The chemical problem at this site is how to pair several lysines and arginines while also covering the nonpolar side chains and exposed backbone between them. The target is a Microvirus nonstructural protein, or possibly one domain of it, and the binder is an antibody Fv. All structures and binding effects here were computed, and none was measured in a laboratory.

Target: MKCGVFSIYDSAAGVFTAPTIDVTDVSAKRSFSQAVNNAGSVMGFKPSDFSLYRVGFFDVENGSIEPCVPPVQIVSADRCMKVVIDDEV

Starting Fv: VH: EVQLQQSGVELVRAGSSVKMSCKASGYSSTDDQLNWVKQRPGQGLEWIGYNDFEFNIDAYNEKFKGKTTLTVDKSSSTAYMQLRSLTSEDSAVYFCARDHDDDEYSAMAYWGQGTTLTVSS VL: DIQMTQIPSSLSASLGDRVSISCRASQDISKRLNWYQQKPDGTIKLLIYFASKLLSGVPSRFSGSGSGTDYSLTISNLEQEDIATYFCQQTLSEVYTFGGGTKLEIK

Here is the predicted structure of the unmutated complex.
Amino acid sequence: MKCGVFSIYDSAAGVFTAPTIDVTDVSAKRSFSQAVNNAGSVMGFKPSDFSLYRVGFFDVENGSIEPCVPPVQIVSADRCMKVVIDDEV
Amino acid sequence: EVQLQQSGVELVRAGSSVKMSCKASGYSSTDDQLNWVKQRPGQGLEWIGYNDFEFNIDAYNEKFKGKTTLTVDKSSSTAYMQLRSLTSEDSAVYFCARDHDDDEYSAMAYWGQGTTLTVSS
Amino acid sequence: DIQMTQIPSSLSASLGDRVSISCRASQDISKRLNWYQQKPDGTIKLLIYFASKLLSGVPSRFSGSGSGTDYSLTISNLEQEDIATYFCQQTLSEVYTFGGGTKLEIK
């Protein structure tokens, strides 16, 4: 089974973070959104500098890696901010 | 039990806009991704886009980006779809659908009954 | 976008038959494929997710298989209630796409 390999691009630093794996782009986007909204996250302070990319695929059965060339942009962190809750019934 | 209740039948004039709703019931207001799907009479399914009730994340089918606006109201567990500049091509049944609780797999397990839109010239 | 090609577009079969519906993706989707059933009254149900995982409550006569770009839905021992249109859907990309559908009829 191949899983997506995802990394966060910091455009101010010009680097990708250490990657993670996930089953779908949608699942990775939700996980990223949670990380962006964690208290104290630098991505929450400067969200326009950070974007989630799929950089490849990893096969969990045989350990093979296939790169995405170029990496596929999934979402910018500034599009991932938490929905504001109204306290009404 | 999870239910998605869609707003009623719409008959509207060409050139106008319409806003239809999809209310989720049977669970908390922290519901996940809600999708919208179009089906013209006798045709297949077209995915329009989604919103998320927890985060301001979304995605749109490129075909619908200029046509539609998808929004959510987390406090009422209601999703909305606005269609603008209506033409006869917009006459269809519009479904809302929610993904299964297992967020590893993007599978639309819960479907609304559909809202029929008829656009008159 | 990832294109989904579904074959056949329509299918006529007898009760008790075994039928198969094919779905091909324009690229490797690594089993990120769902199957949906739309009854004649318009109601839609999820049958299978992740190419082969049967949703709870779906009869075991439904099965899914495939990998890479090629997938199939098999219905064994066809019953009257299986009259429907069947759609495949890829979920590798967040821009979901459906196959064109397969209308199943009983002769």

Binder residues carry H: or L: for the heavy or light chain, and target residues have no prefix. Numbering is sequential along each chain, not by an antibody scheme. The parent means the best design so far.

In the starting model, CDR-H2 lay against the helix bearing K29 and R30 and reached the segment from R79 onward. The light chain met M1, K2, V23, V26, K29 and F57, while CDR-H3 touched V23.

## Design 1

H:N56Q/L:Y96W scored about level with the starting Fv, which remained the parent. Glutamine kept the main-chain pairing with M81, while the side-chain hydrogen bond moved from the backbone of M81 to that of K82. Tryptophan rested on V26 as tyrosine had, so both replacements did much the same jobs.

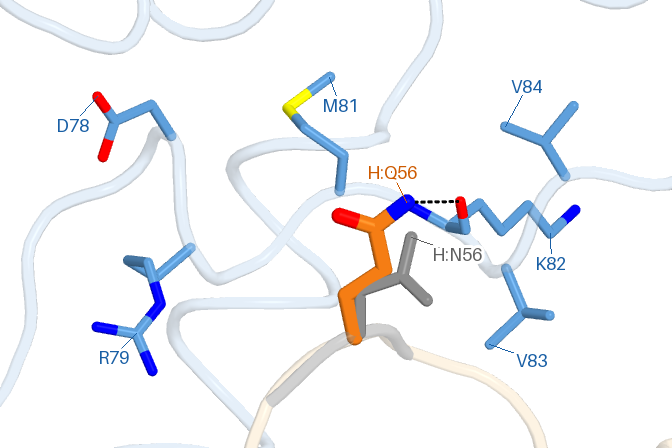
H:N56Q is shown near M81, K82 and V83, with the old side chain gray, the new one orange and target residues blue. These views use one predicted model apiece and draw its polar contacts as dashes; only those that persist from model to model count as bonds in the text.

## Design 2

H:D52E/H:Y105W/L:L92H was predicted to be very harmful. In the parent, H:D52 formed a salt bridge with R30, H:Y105 covered V23 and L:L92 met F57. The variant could not be placed reliably, so its contacts offer no explanation and no single substitution can be blamed.

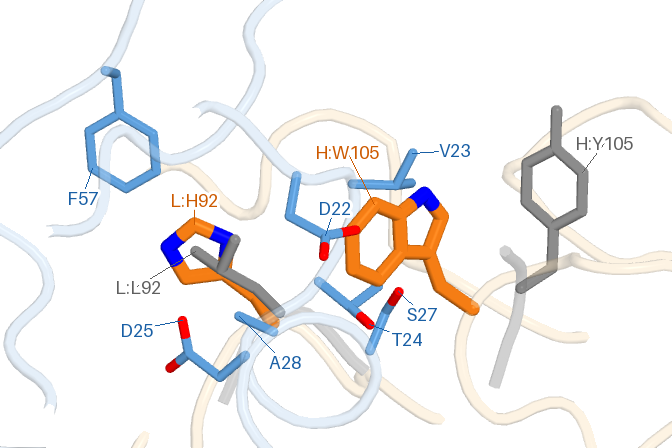
H:Y105W and L:L92H are overlaid on the parent's pose near V23, T24, D25 and F57.

## Design 3

The calculation favored H:S29I/H:S106D/L:E94D, making it the new parent. H:S106 had only grazed T24 and V26, whereas aspartate formed a salt bridge with R30. The shorter L:D94 kept the K29 salt bridge and settled against V26 and K29. H:I29, like the serine, had no lasting contact.

Elsewhere, H:Q33 gained a hydrogen bond to R30, and H:E54 lost its links to R30 and V83. Better placement of acids around the basic helix plausibly outweighed those losses.

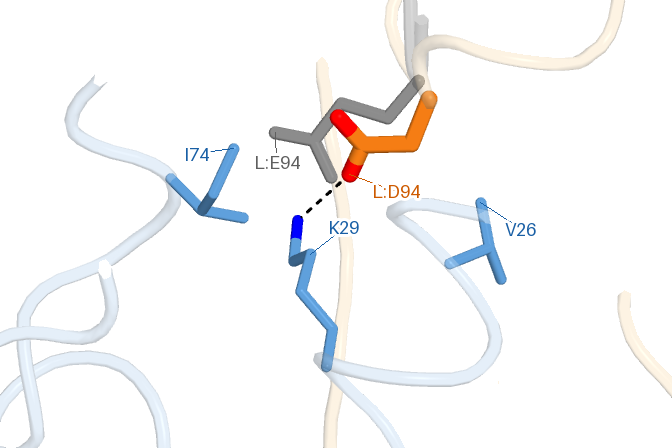
L:E94D is shown with V26, K29 and I74.

## Design 4

H:D58L/L:D94A/L:Y96R scored far below the parent, and no dependable pose emerged. Alanine removed the carboxylate that had paired with K29, and arginine put a positive charge where tyrosine had touched V26. H:D58, whose backbone had bonded to K29, lost its charge too. A more positive surface probably suits this basic helix poorly.

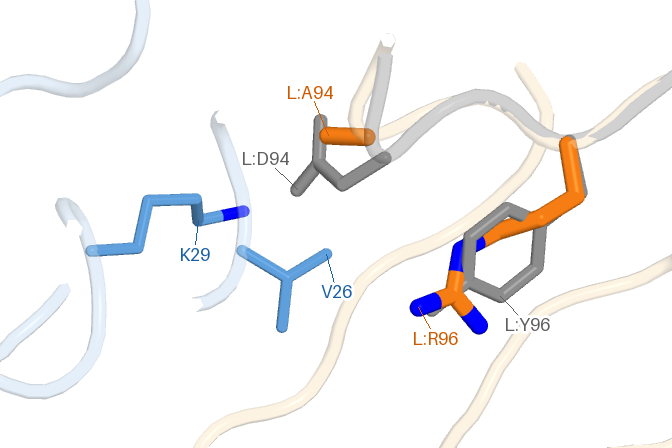
L:D94A and L:Y96R are superimposed on the parent's pose beside V26 and K29.

## Design 5

H:F55Y/L:R32F was predicted to boost binding and was carried forward. H:Y55 reproduced the phenylalanine's contacts with R30, S33 and Q34. L:R32 had hydrogen-bonded to the backbones of K2 and V23; phenylalanine gave up those bonds and lay across V23 and T24.

The backbone of L:D94 gained a bond to D25, while the L:D28 salt bridge to K2 was among the losses. A neutral ring may suit this patch better than a cation, although neither substitution was tested alone.

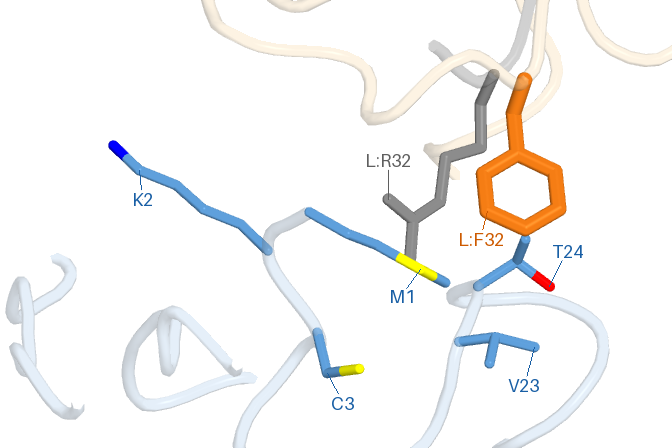
L:R32F is shown near K2, V23 and T24.

## Design 6

H:D103E/L:L92F/L:S93I was computed to be favorable and became the parent. L:F92 retained the main-chain bond with D25 and added contact with K2, T24 and F57. L:I93 reached F57, where serine had only brushed D25. Either acid at H:103 stayed at the fringe of R30, so fuller nonpolar coverage by CDR-L3 is the likelier explanation.

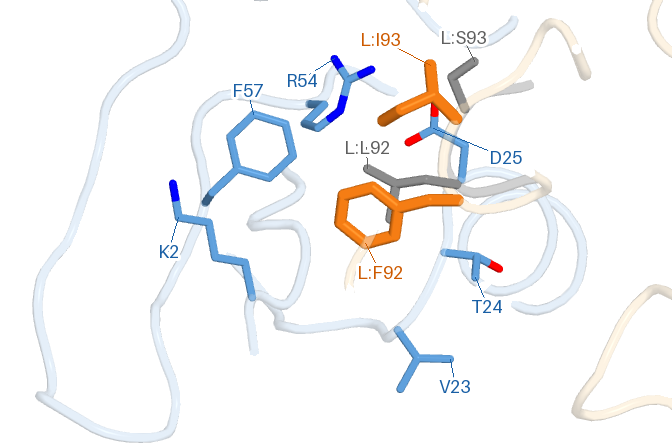
L:L92F and L:S93I appear with K2, T24, D25 and F57.

## Design 7

The calculation disfavored H:I57V/H:D58H/L:F50L. Isoleucine had spanned K29 and R30, but the smaller valine reached only K29. Histidine still touched R79 without the aspartate's salt bridge, and L:L50 lost a marginal contact with M1. The CDR-H2 losses look more consequential, though their effects cannot be separated.

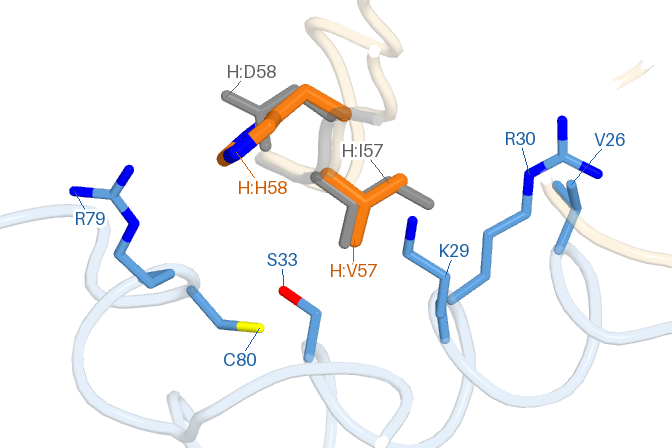
H:I57V and H:D58H are shown with K29, R30 and R79.

## Design 8

H:E103D/L:Y96Q was predicted to diminish binding. H:D103 gained a hydrogen bond from its backbone to R30, and L:Q96 skimmed V26 much as tyrosine had. These local contacts do not explain the decline. The H:D58 backbone lost its bond to K29, which suggests an indirect effect.

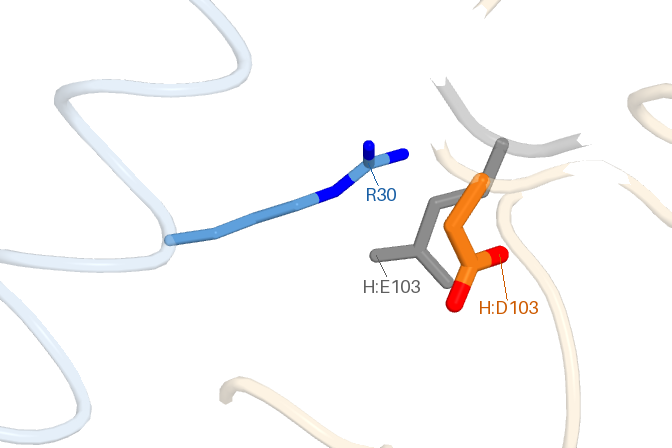
H:E103D is shown beside R30.

## Design 9

H:N56I/H:I57Q/H:E103W was computed to be highly unfavorable. H:N56 had hydrogen-bonded to the backbones of C80 and M81, which an isoleucine side chain cannot do; it touched V83 instead. H:Q57 lost the packing against K29 and R30, and H:W103 found no stable partner.

The binder shifted, breaking the H:Y50 bond to K29 and the H:D52 salt bridge to R30. This suggests that the original CDR-H2 pair helps hold its neighbors in register.

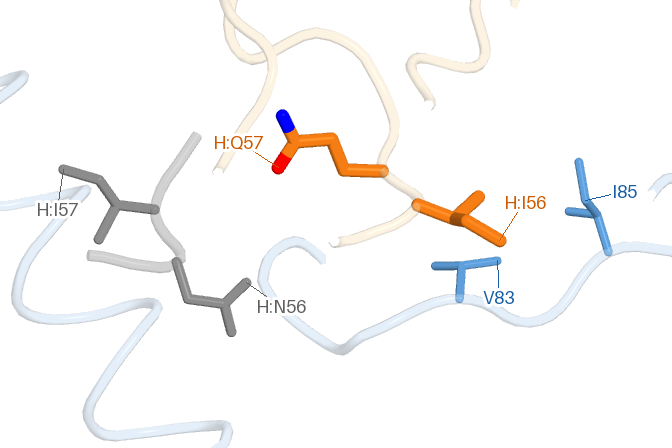
H:N56I and H:I57Q appear near V83 and I85, with the parent overlaid on the new pose.

## Design 10

H:I57L/L:V95Q was predicted to be harmless but no improvement, so the parent stayed. Leucine preserved the contacts with K29 and R30 and also reached S33, while L:95 remained out of contact. Either leucine or isoleucine appears able to cover the aliphatic stems of those basic residues.

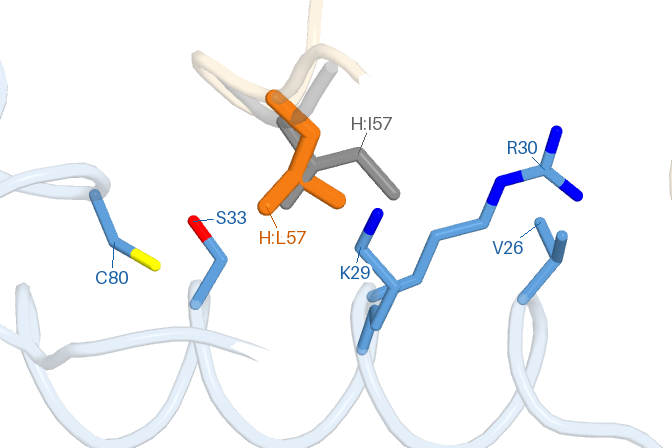
H:I57L is shown with K29, R30 and S33.

## Design 11

L:F92Y/L:I93R was strongly disfavored by the calculation. Tyrosine kept the D25 and F57 contacts but traded packing against K2 and T24 for a bond to the K2 backbone. Arginine left F57 and lay against D25 and R54. Repulsion from R54 and reduced nonpolar coverage may both have contributed.

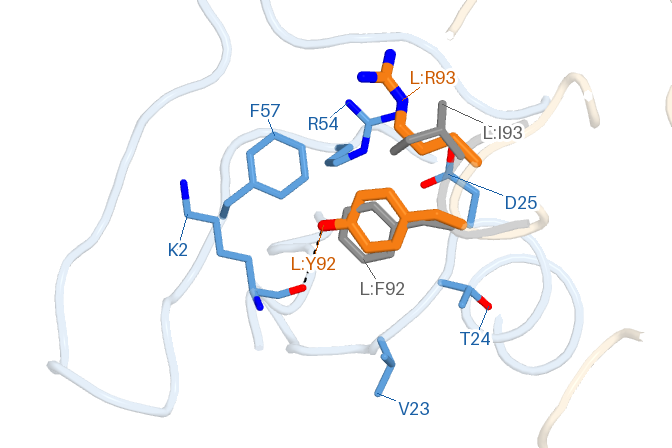
L:F92Y and L:I93R appear among K2, D25, R54 and F57.

## Design 12

H:Y55V/L:Q27R/L:S30A scored below the parent. Valine kept the bond from its backbone to S33 but lost the ring's coverage of R30 and Q34. Alanine lacked the serine's bond to the K2 backbone and hardly reached M1. L:R27 gained F57 contact and a salt bridge with E66, but also approached the positive K2.

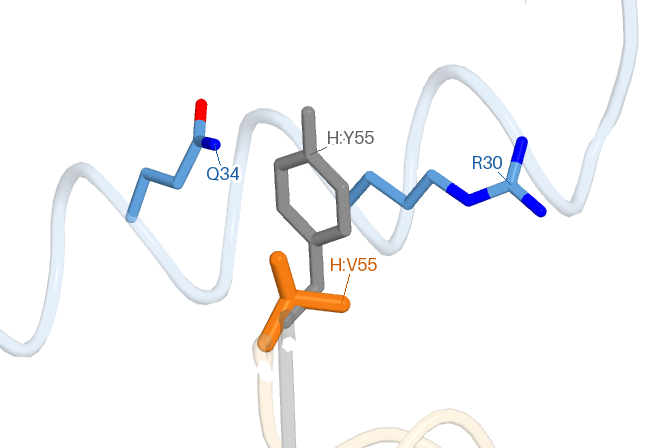
H:Y55V is shown next to R30 and Q34.

## Design 13

L:L55Q alone was computed to be neutral and was not kept. Neither side chain at this CDR-L2 position engaged the target consistently, which fits the unchanged outcome.

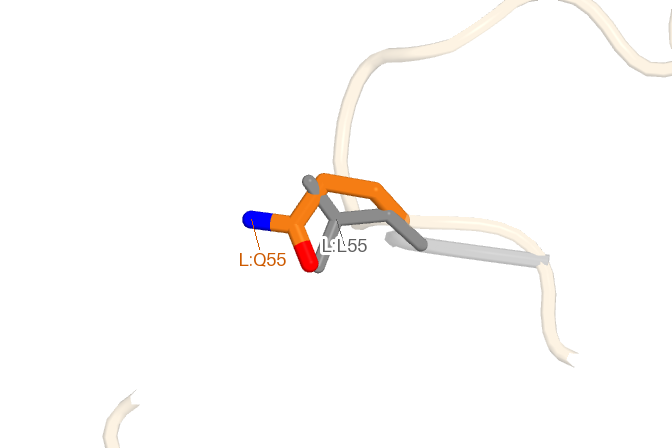
L:L55Q is shown with no target residue near enough to draw.

## Design 14

H:E103T scored about the same as the parent, which was retained. Glutamate had been only loosely near R30, and threonine bonded to it through its backbone. An extra hydrogen bond in a model need not improve the prediction.

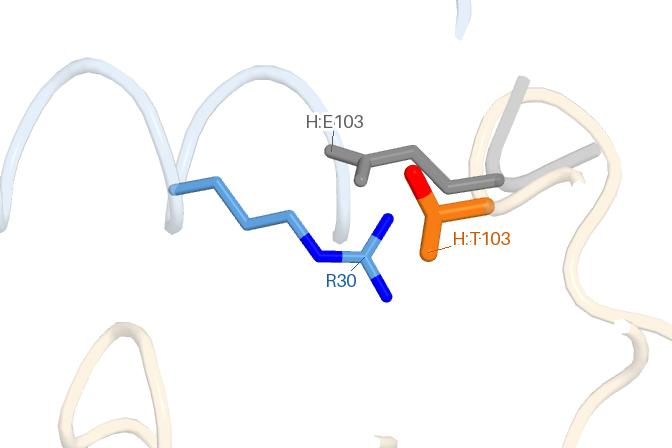
H:E103T is shown beside R30.

## Design 15

The single substitution H:Q33M was predicted to be helpful and entered the parent. Glutamine had hydrogen-bonded to R30, whereas methionine made only glancing contact with V26 and R30. The credit belongs to this substitution, but the contacts do not explain it. Possibly methionine costs less to remove from water than an amide does.

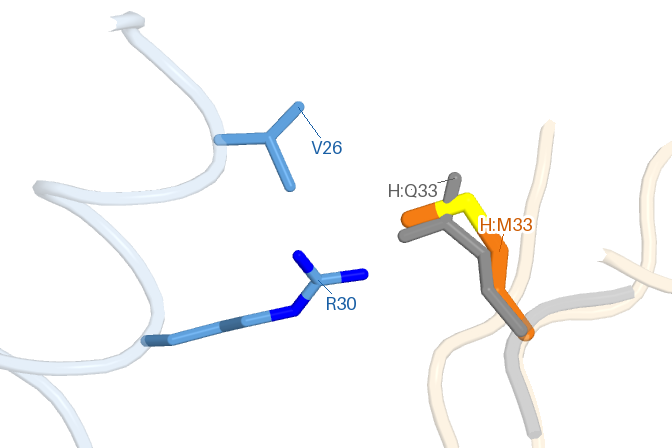
H:Q33M appears with V26 and R30.

## Design 16

L:S30R/L:F92M/L:D94P was predicted to diminish binding sharply, and the model gave no trustworthy placement. Proline can supply neither the aspartate's charge for K29 nor a backbone NH for D25. The design also removed the ring covering K2, T24 and F57 and replaced the serine beside K2 with a cation. Any of these could have mattered.

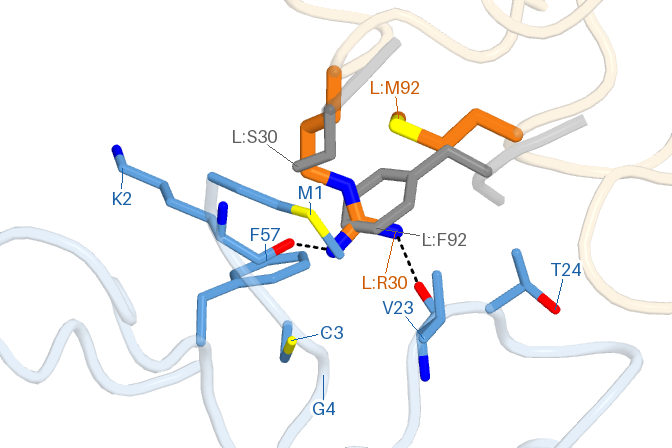
L:S30R and L:F92M are laid over the parent's pose near M1, K2, T24 and F57.

## Design 17

H:Y55D/H:D106K/L:S30G scored far below the parent. H:D55 gained a salt bridge with R30 but lost contact with Q34, while H:K106 turned an existing R30 salt bridge into a meeting of like charges. Glycine gave up the serine's bond to K2. The new ion pair apparently could not offset these changes, which also brought L:D28 near D59 and L:D94 near the charge of D25.

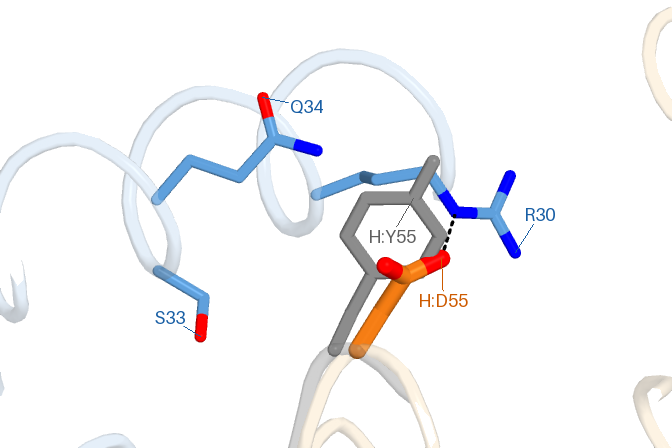
H:Y55D is shown with R30, S33 and Q34.

## Design 18

The calculation strongly disfavored H:I57L/L:I93Y/L:D94W. Leucine again covered K29, R30 and S33, and tyrosine touched R54 as well as F57. Tryptophan retained the D25 contacts but lost the salt bridge to K29, which also lost its bonds with H:Y50 and H:D58. Since H:I57L was tolerated in design 10, the light-chain pair is the likelier cause, perhaps by leaving K29 short of polar partners.

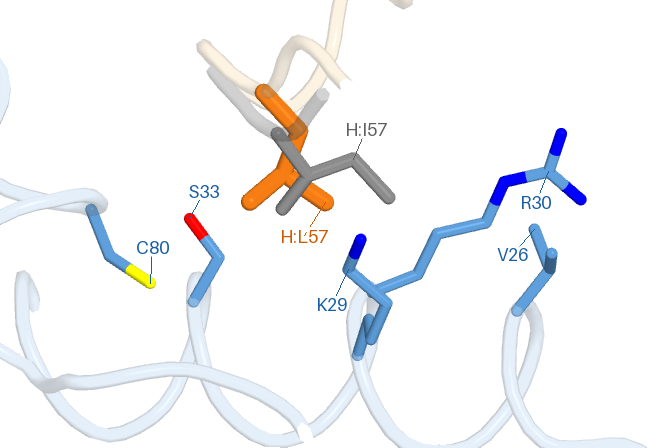
H:I57L appears beside K29, R30 and S33.

## The best design

Design 15 was the overall best and scored far above the start. It carried H:S29I/H:Q33M/H:F55Y/H:D103E/H:S106D and L:R32F/L:L92F/L:S93I/L:E94D.

Final Fv: VH: EVQLQQSGVELVRAGSSVKMSCKASGYSITDDMLNWVKQRPGQGLEWIGYNDFEYNIDAYNEKFKGKTTLTVDKSSSTAYMQLRSLTSEDSAVYFCARDHDDEEYDAMAYWGQGTTLTVSS VL: DIQMTQIPSSLSASLGDRVSISCRASQDISKFLNWYQQKPDGTIKLLIYFASKLLSGVPSRFSGSGSGTDYSLTISNLEQEDIATYFCQQTFIDVYTFGGGTKLEIK

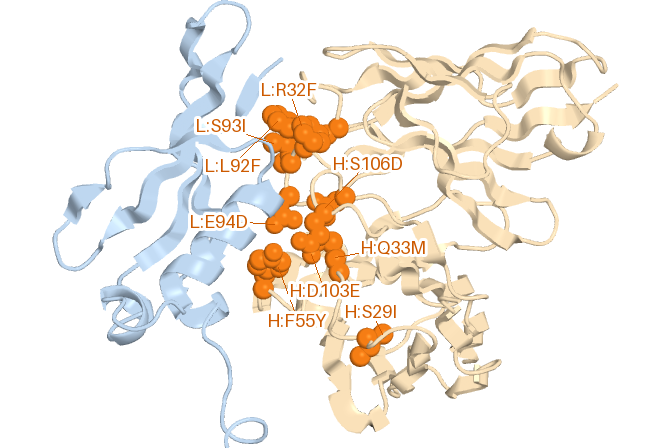
The final complex is shown with the target pale blue, the binder pale orange and side chains that differ from the start as orange spheres.

## What this target wants

The predictions favor short acidic side chains around the target's basic residues: H:D52 and H:D106 at R30, L:D94 at K29, and H:D58 at R79. H:Y50 adds a hydrogen bond to K29. Nonpolar coverage accompanies these pairs, with an aromatic ring at H:55 over R30 and Q34 and isoleucine or leucine at H:57 across K29 and R30. Nearby, methionine is preferred to glutamine at H:33.

On the light-chain side, they favor L:F32 over V23 and T24, L:F92 and L:I93 around F57, and keeping a ring at L:96 beside V26. Exposed target backbone is matched by small polar side chains, H:N56 at C80 and M81 and L:S30 at K2. H:103, L:55 and L:95 appear more permissive.

The predictions argue against stripping acids from around K29 and R30, placing cations near R30, R54 or K2, and shrinking the side chains at H:55 or H:57. Most of these preferences come from substitutions made together, so the overall pattern is better supported than any one residue's share in it.